# Nanobody substitutions against a DUF3168 protein

The nanobody covers a mostly β-strand surface of a bacterial DUF3168 domain-containing protein, along with an adjoining loop and a spot on a helix. Hydrophobic and acidic side chains lie close together there.

Target sequence: MKMYKEFLVSFLQNLENELKLDIYPIKATIESKENFIVYEISNEEIVLSIDNKLLVKEIEISLTIYSKKYQKLRNIKEDLENLLFSIDKKPTDILIAGEDEENGFYHSNMFLTFKF

Starting binder: QVQLVESGGGLVQAGGSLRLSCAASGRTSGVRYVGWFRQAQGKEREFVATIYLIGDYTYYTNSVKGRFTISRDDATNTVYLQMNSLKPEDTAIYYCAALVSGGRLEIDDAKDYSYWGQGTQVTVSS

Binding has not been measured; every structure and outcome here comes from a computational prediction. Each design makes substitutions in the parent, the best binder so far. Numbering runs sequentially along each chain and follows no antibody scheme.

## Design 1

What follows from changing tyrosine 57 to histidine, leucine 105 to asparagine and isoleucine 107 to tyrosine? Binder Tyr57 rests on target Ala97, Asn109 and Phe111, while the other two pair with the target backbone along Ile94–Ile96.

Prediction: Binding is far worse, with no reliable placement on the target. Lost hydrophobic packing may contribute, but no single substitution can be blamed.

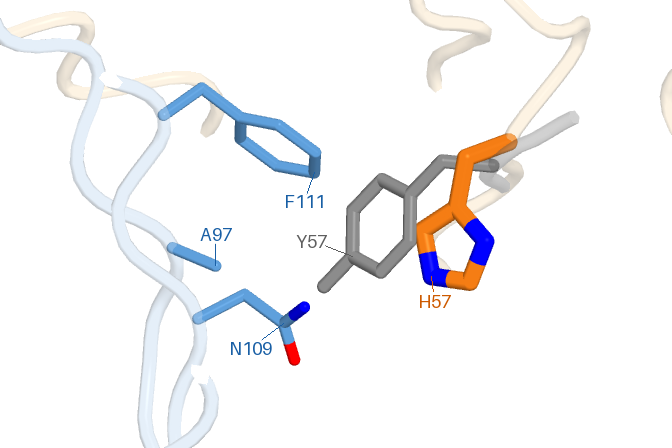
Tyrosine 57 to histidine, overlaid on the parent's pose, with the old side chain gray, the new orange, and target Ala97, Asn109 and Phe111 blue. Throughout, dashed lines are the polar contacts of just the one model drawn; the discussion ignores those that don't recur across predictions.

## Design 2

How do glycine 103 to lysine and arginine 104 to tyrosine fare? In CDR3, the glycine hydrogen-bonds to target Thr92, Asp93 and Ile94, and the arginine forms a salt bridge with target Glu81.

Prediction: The calculation strongly disfavors the pair and finds no convincing complex. Crowding or the missing salt bridge could be responsible.

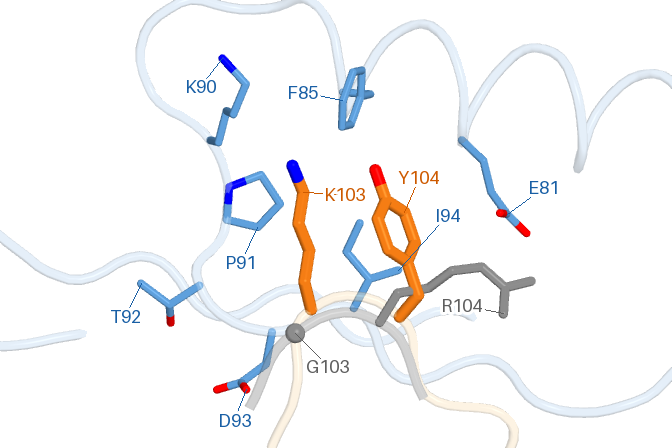
Glycine 103 to lysine and arginine 104 to tyrosine, overlaid on the parent's pose near target Glu81 and Thr92–Ile94.

## Design 3

What does leucine 105 to lysine do? The leucine lies against target Leu95 and pairs backbones with target Ile94 and Ile96.

Prediction: This design is expected to bind better and becomes the parent. The pairing persists, but the Leu95 contact goes, as does binder Gly103's bond to target Asp93. These losses do not explain the gain.

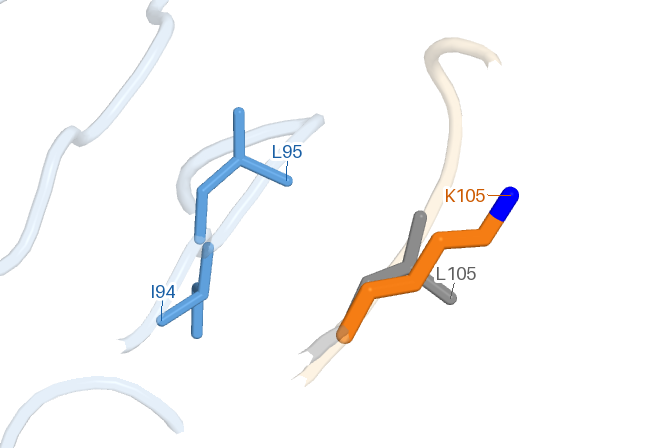
Leucine 105 to lysine beside target Ile94 and Leu95.

## Design 4

What about tyrosine 59 to lysine, serine 101 to lysine and arginine 104 to phenylalanine? The tyrosine meets target Gly98 and Glu99, the serine grazes target Asp93, and the arginine pairs with target Glu81.

Prediction: Modelled binding is much worse and the docking uncertain. Removing polar contacts at separate sites may be too costly.

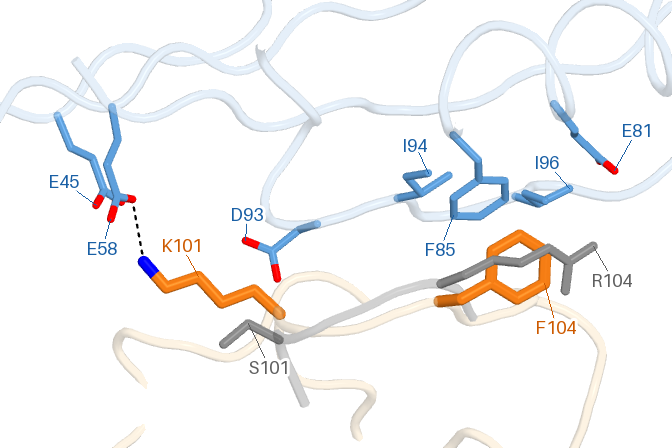
Arginine 104 to phenylalanine and serine 101 to lysine near target Glu81, Asp93 and Ile96.

## Design 5

How does glycine 103 to asparagine fare alone? The glycine's backbone bonds to that of target Thr92 and Ile94.

Prediction: It is heavily disfavored, leaving no dependable pose. This close approach probably needs glycine's small size or backbone freedom.

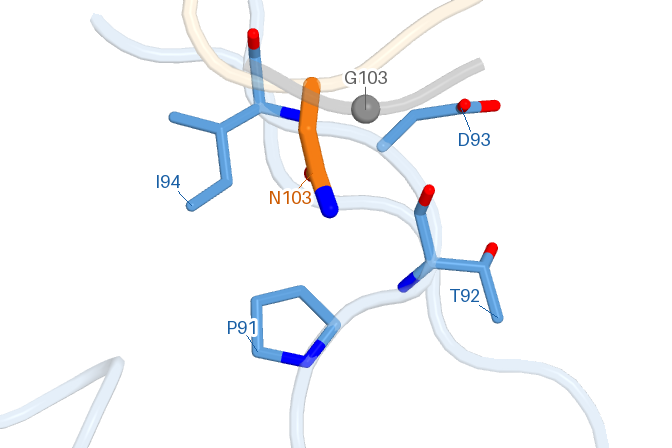
Glycine 103 to asparagine beside target Pro91–Ile94.

## Design 6

What comes of tyrosine 59 to threonine with glycine 103 to glutamate? The tyrosine bonds to the target backbone at Glu99, the glycine at Thr92 and Ile94.

Prediction: Far worse binding is computed, with the complex unresolved. Losing glycine may suffice, as in design 5.

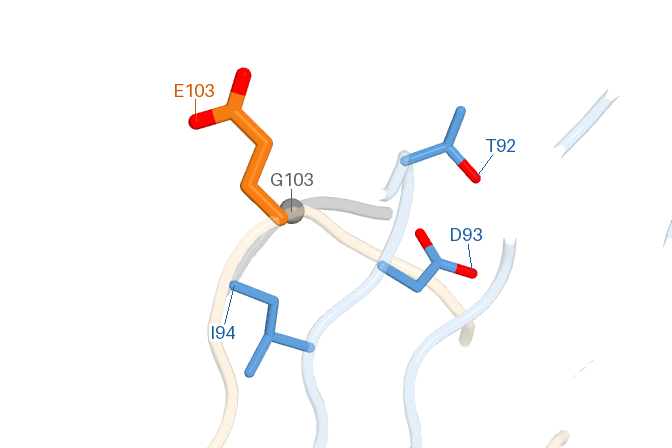
Glycine 103 to glutamate beside target Thr92–Ile94.

## Design 7

What happens with tyrosine 52 to tryptophan? This CDR2 tyrosine hydrogen-bonds to target Glu60 and touches target Phe111.

Prediction: The calculation disfavors it. Tryptophan rests against target Ser42 and Glu60 but gives up the hydrogen bond and the Phe111 contact. The larger ring probably fits less well, despite a new salt bridge from binder Arg32 to target Asp93.

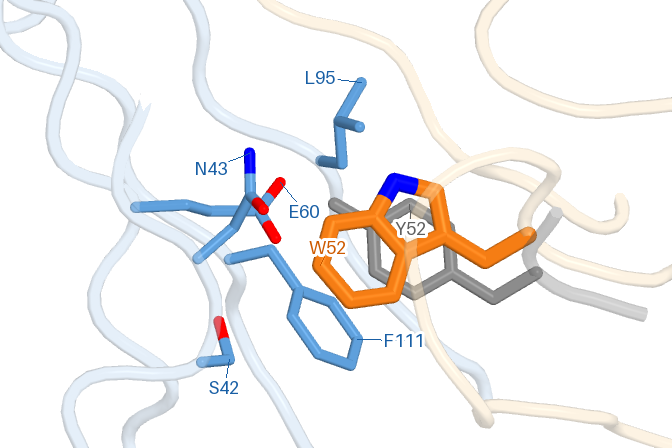
Tyrosine 52 to tryptophan near target Ser42, Glu60 and Phe111.

## Design 8

What is the effect of lysine 105 to phenylalanine? The lysine engages target Ile94 and Ile96 through its backbone.

Prediction: Binding is about the same, so lysine stays. Phenylalanine keeps those bonds and reaches target Leu95, and binder Gly103 again bonds to target Asp93. Backbone pairing may matter more here than side-chain packing.

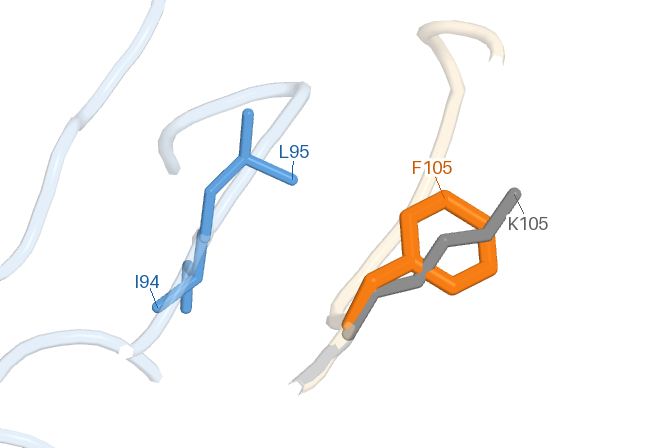
Lysine 105 to phenylalanine beside target Ile94 and Leu95.

## Design 9

How do tyrosine 33 to phenylalanine, tyrosine 57 to phenylalanine and glutamate 106 to tyrosine combine? Binder Tyr33 touches target Leu95, binder Tyr57 covers target Ala97, Asn109 and Phe111, and the glutamate skims target Ile96.

Prediction: The design is predicted to bind far better and becomes the parent. Binder Phe33 additionally reaches target Phe111, Phe57 keeps the tyrosine's partners, and Tyr106 settles on target Ile96. Binder Leu99 and Lys105 now meet target Leu95, and binder Ile54 meets target Glu60. Shedding hydroxyls may suit this hydrophobic patch, though no substitution is tested alone.

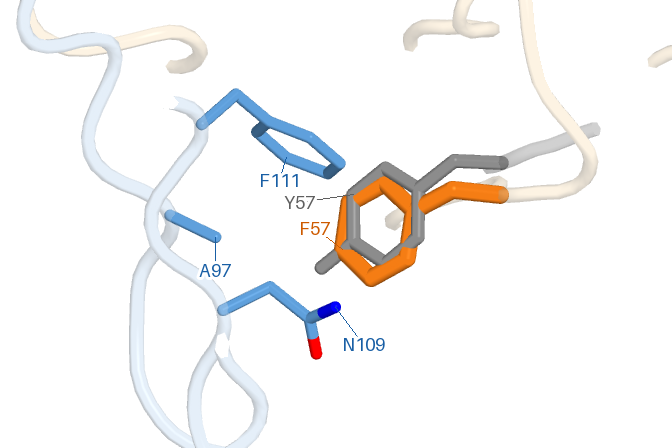
Tyrosine 57 to phenylalanine against target Ala97, Asn109 and Phe111.

## Design 10

What about phenylalanine 33 to tryptophan, glycine 102 to arginine and isoleucine 107 to arginine? The phenylalanine contacts target Leu95 and Phe111, the glycine's backbone bonds to target Asp93, and the isoleucine lies along target Leu95–Ala97.

Prediction: The combination is strongly disfavored and cannot be placed with confidence. Extra bulk and charge probably disrupt close packing.

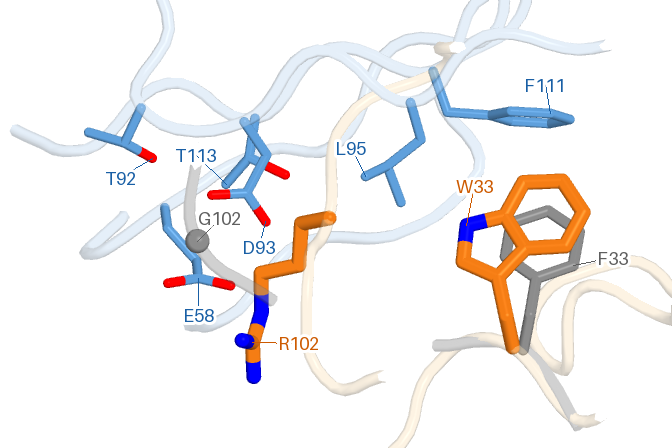
Glycine 102 to arginine and phenylalanine 33 to tryptophan, overlaid on the parent's pose near target Asp93, Leu95 and Phe111.

## Design 11

How do tyrosine 59 to arginine and arginine 104 to tryptophan fare? The tyrosine meets target Gly98 and Glu99. Binder Arg104 pairs with target Glu81 and lies against target Phe85, Ile94 and Ile96.

Prediction: Worse binding is expected. Binder Arg59 adds a salt bridge to target Asp100, and binder Asp108 bonds to target Gly98. However, tryptophan cannot pair charges with Glu81, and binder Phe57 leaves target Ala97, losses that may outweigh the gains.

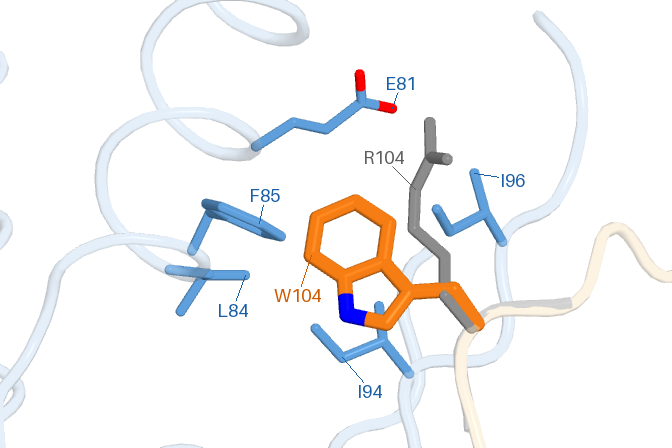
Arginine 104 to tryptophan among target Glu81, Phe85, Ile94 and Ile96.

## Design 12

What follows from glycine 103 to serine, tyrosine 106 to threonine and isoleucine 107 to phenylalanine? The glycine bonds to target Thr92 and Ile94, and the others contact target Ile96.

Prediction: Computed binding is far worse, without a trustworthy pose. Even serine may be too much at 103, though the other substitutions could contribute.

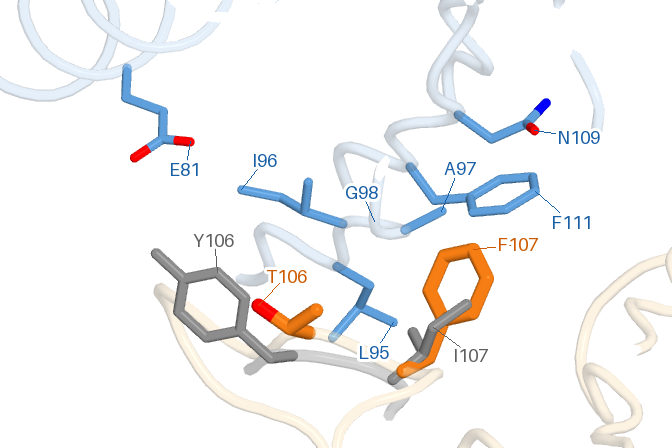
Isoleucine 107 to phenylalanine and tyrosine 106 to threonine near target Leu95–Gly98.

## Design 13

What does isoleucine 54 to glutamine do? The isoleucine sits against target Asn43 and Glu60.

Prediction: The calculation is indifferent, and the parent stays. Glutamine keeps both partners, while binder Arg32 gains contact with target Glu60. The position apparently need not be hydrophobic.

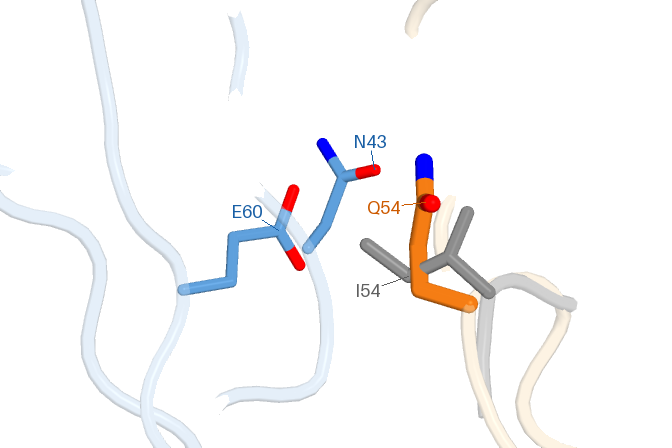
Isoleucine 54 to glutamine beside target Asn43 and Glu60.

## Design 14

What comes of isoleucine 54 to tryptophan, glycine 102 to tyrosine and lysine 105 to tryptophan? On the target, the first touches Asn43 and Glu60, the second Asp93, and the third Ile94–Ile96.

Prediction: The design is sharply disfavored, and no clear binding mode emerges. The large rings may overcrowd the interface.

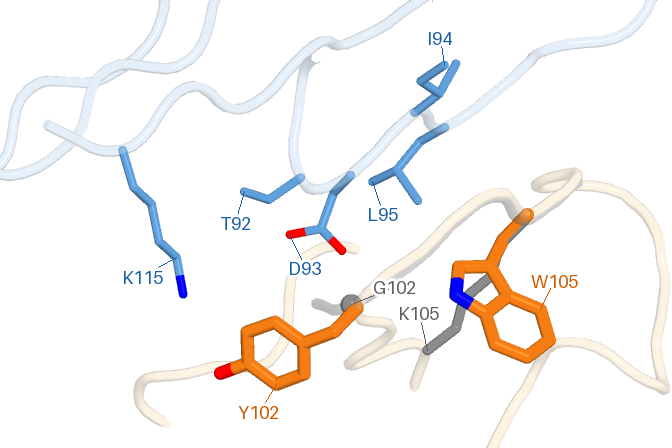
Lysine 105 to tryptophan and glycine 102 to tyrosine near target Thr92–Leu95.

## Design 15

How do arginine 32 to isoleucine, tyrosine 59 to tryptophan and arginine 104 to tyrosine combine? The arginines form salt bridges with target Glu58 and Glu81 respectively, and the tyrosine bonds to target Glu99's backbone.

Prediction: Binding is modelled as worse. Binder Trp59 spreads over target Ala97–Asp100 and His107, Tyr104 hydrogen-bonds to target Glu81, and Ile32 touches target Leu95. That seemingly fails to offset losing the salt bridges, the Glu99 bond and binder Phe57's contact with target Ala97.

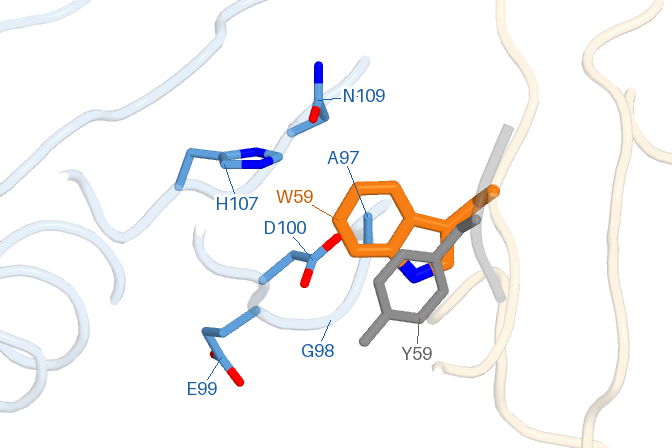
Tyrosine 59 to tryptophan over target Ala97–Asp100 and His107.

## Design 16

What happens with isoleucine 54 to arginine and tyrosine 106 to glutamate? The isoleucine touches target Asn43 and Glu60, the tyrosine target Ile96.

Prediction: The calculation favors this design, which becomes the parent. Binder Arg54 keeps the packing and adds salt bridges to target Glu58 and Glu60, while the restored glutamate only brushes Ile96. Charge pairing is a plausible cause, although the substitutions are not separated.

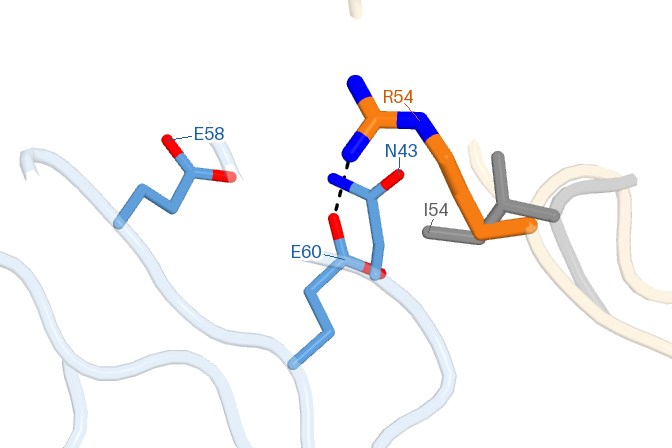
Isoleucine 54 to arginine near target Asn43, Glu58 and Glu60.

## Design 17

What is the effect of tyrosine 52 to phenylalanine? The tyrosine now hydrogen-bonds to target Ser42 and Glu60 and leans on target Phe111.

Prediction: Expected binding is essentially unchanged, so tyrosine stays. The ring retains only Phe111, binder Arg54 loses its packing against target Asn43 and Glu60, and binder Arg104 gains target Phe85. Alongside design 7, this suggests ring fit matters more than the hydroxyl.

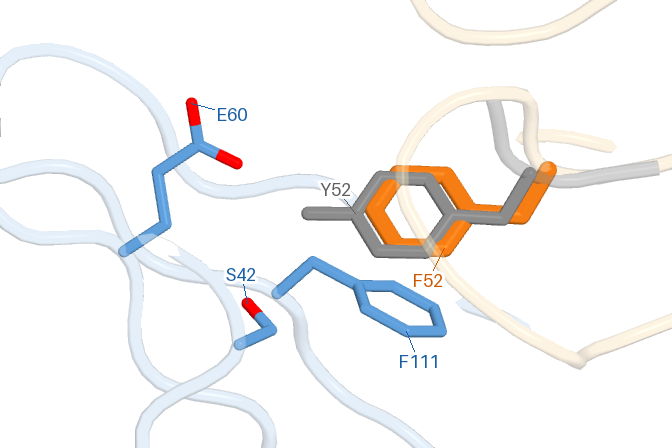
Tyrosine 52 to phenylalanine near target Ser42, Glu60 and Phe111.

## What the predictions favor

Design 16 ranks highest and is predicted to bind far better than the start, with a confidently modelled interface. It differs from the starting binder at Phe33, Arg54, Phe57 and Lys105.

Final binder: QVQLVESGGGLVQAGGSLRLSCAASGRTSGVRFVGWFRQAQGKEREFVATIYLRGDFTYYTNSVKGRFTISRDDATNTVYLQMNSLKPEDTAIYYCAALVSGGRKEIDDAKDYSYWGQGTQVTVSS

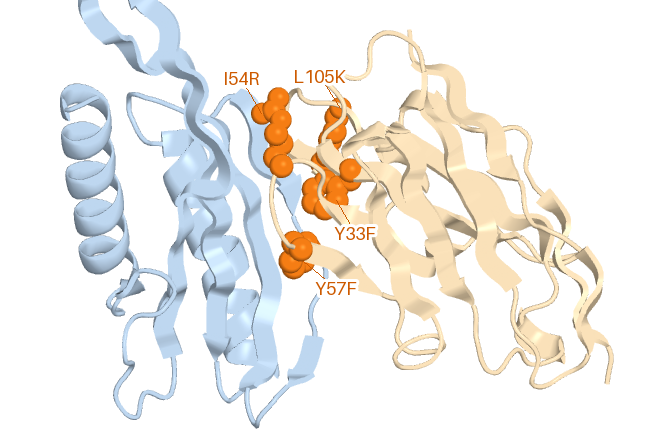
The final complex, with the target pale blue, the binder pale orange, and side chains that differ from the start as orange spheres.

The predictions favor a CDR3 whose backbone pairs with the target's Thr92–Ile96 strand through binder positions 103, 105 and 107. Glycine at 103 is the clearest requirement, whereas 105 accepts lysine or phenylalanine. Binder Gly102 and Ile107 seem worth keeping, though they change only in combinations.

For the hydrophobic patch around target Leu95, Ala97 and Phe111, the favored binder offers phenylalanines at 33 and 57, with tyrosine or phenylalanine at 52. Its arginines at 32 and 54 meet target Glu58 and Glu60, its Arg104 meets target Glu81, and its Tyr59 and Lys65 hold target Gly98–Asp100. The calculations argue against adding side chains at the two CDR3 glycines, placing tryptophan at 52, or combining substitutions that trade the arginine salt bridges for aromatic bulk.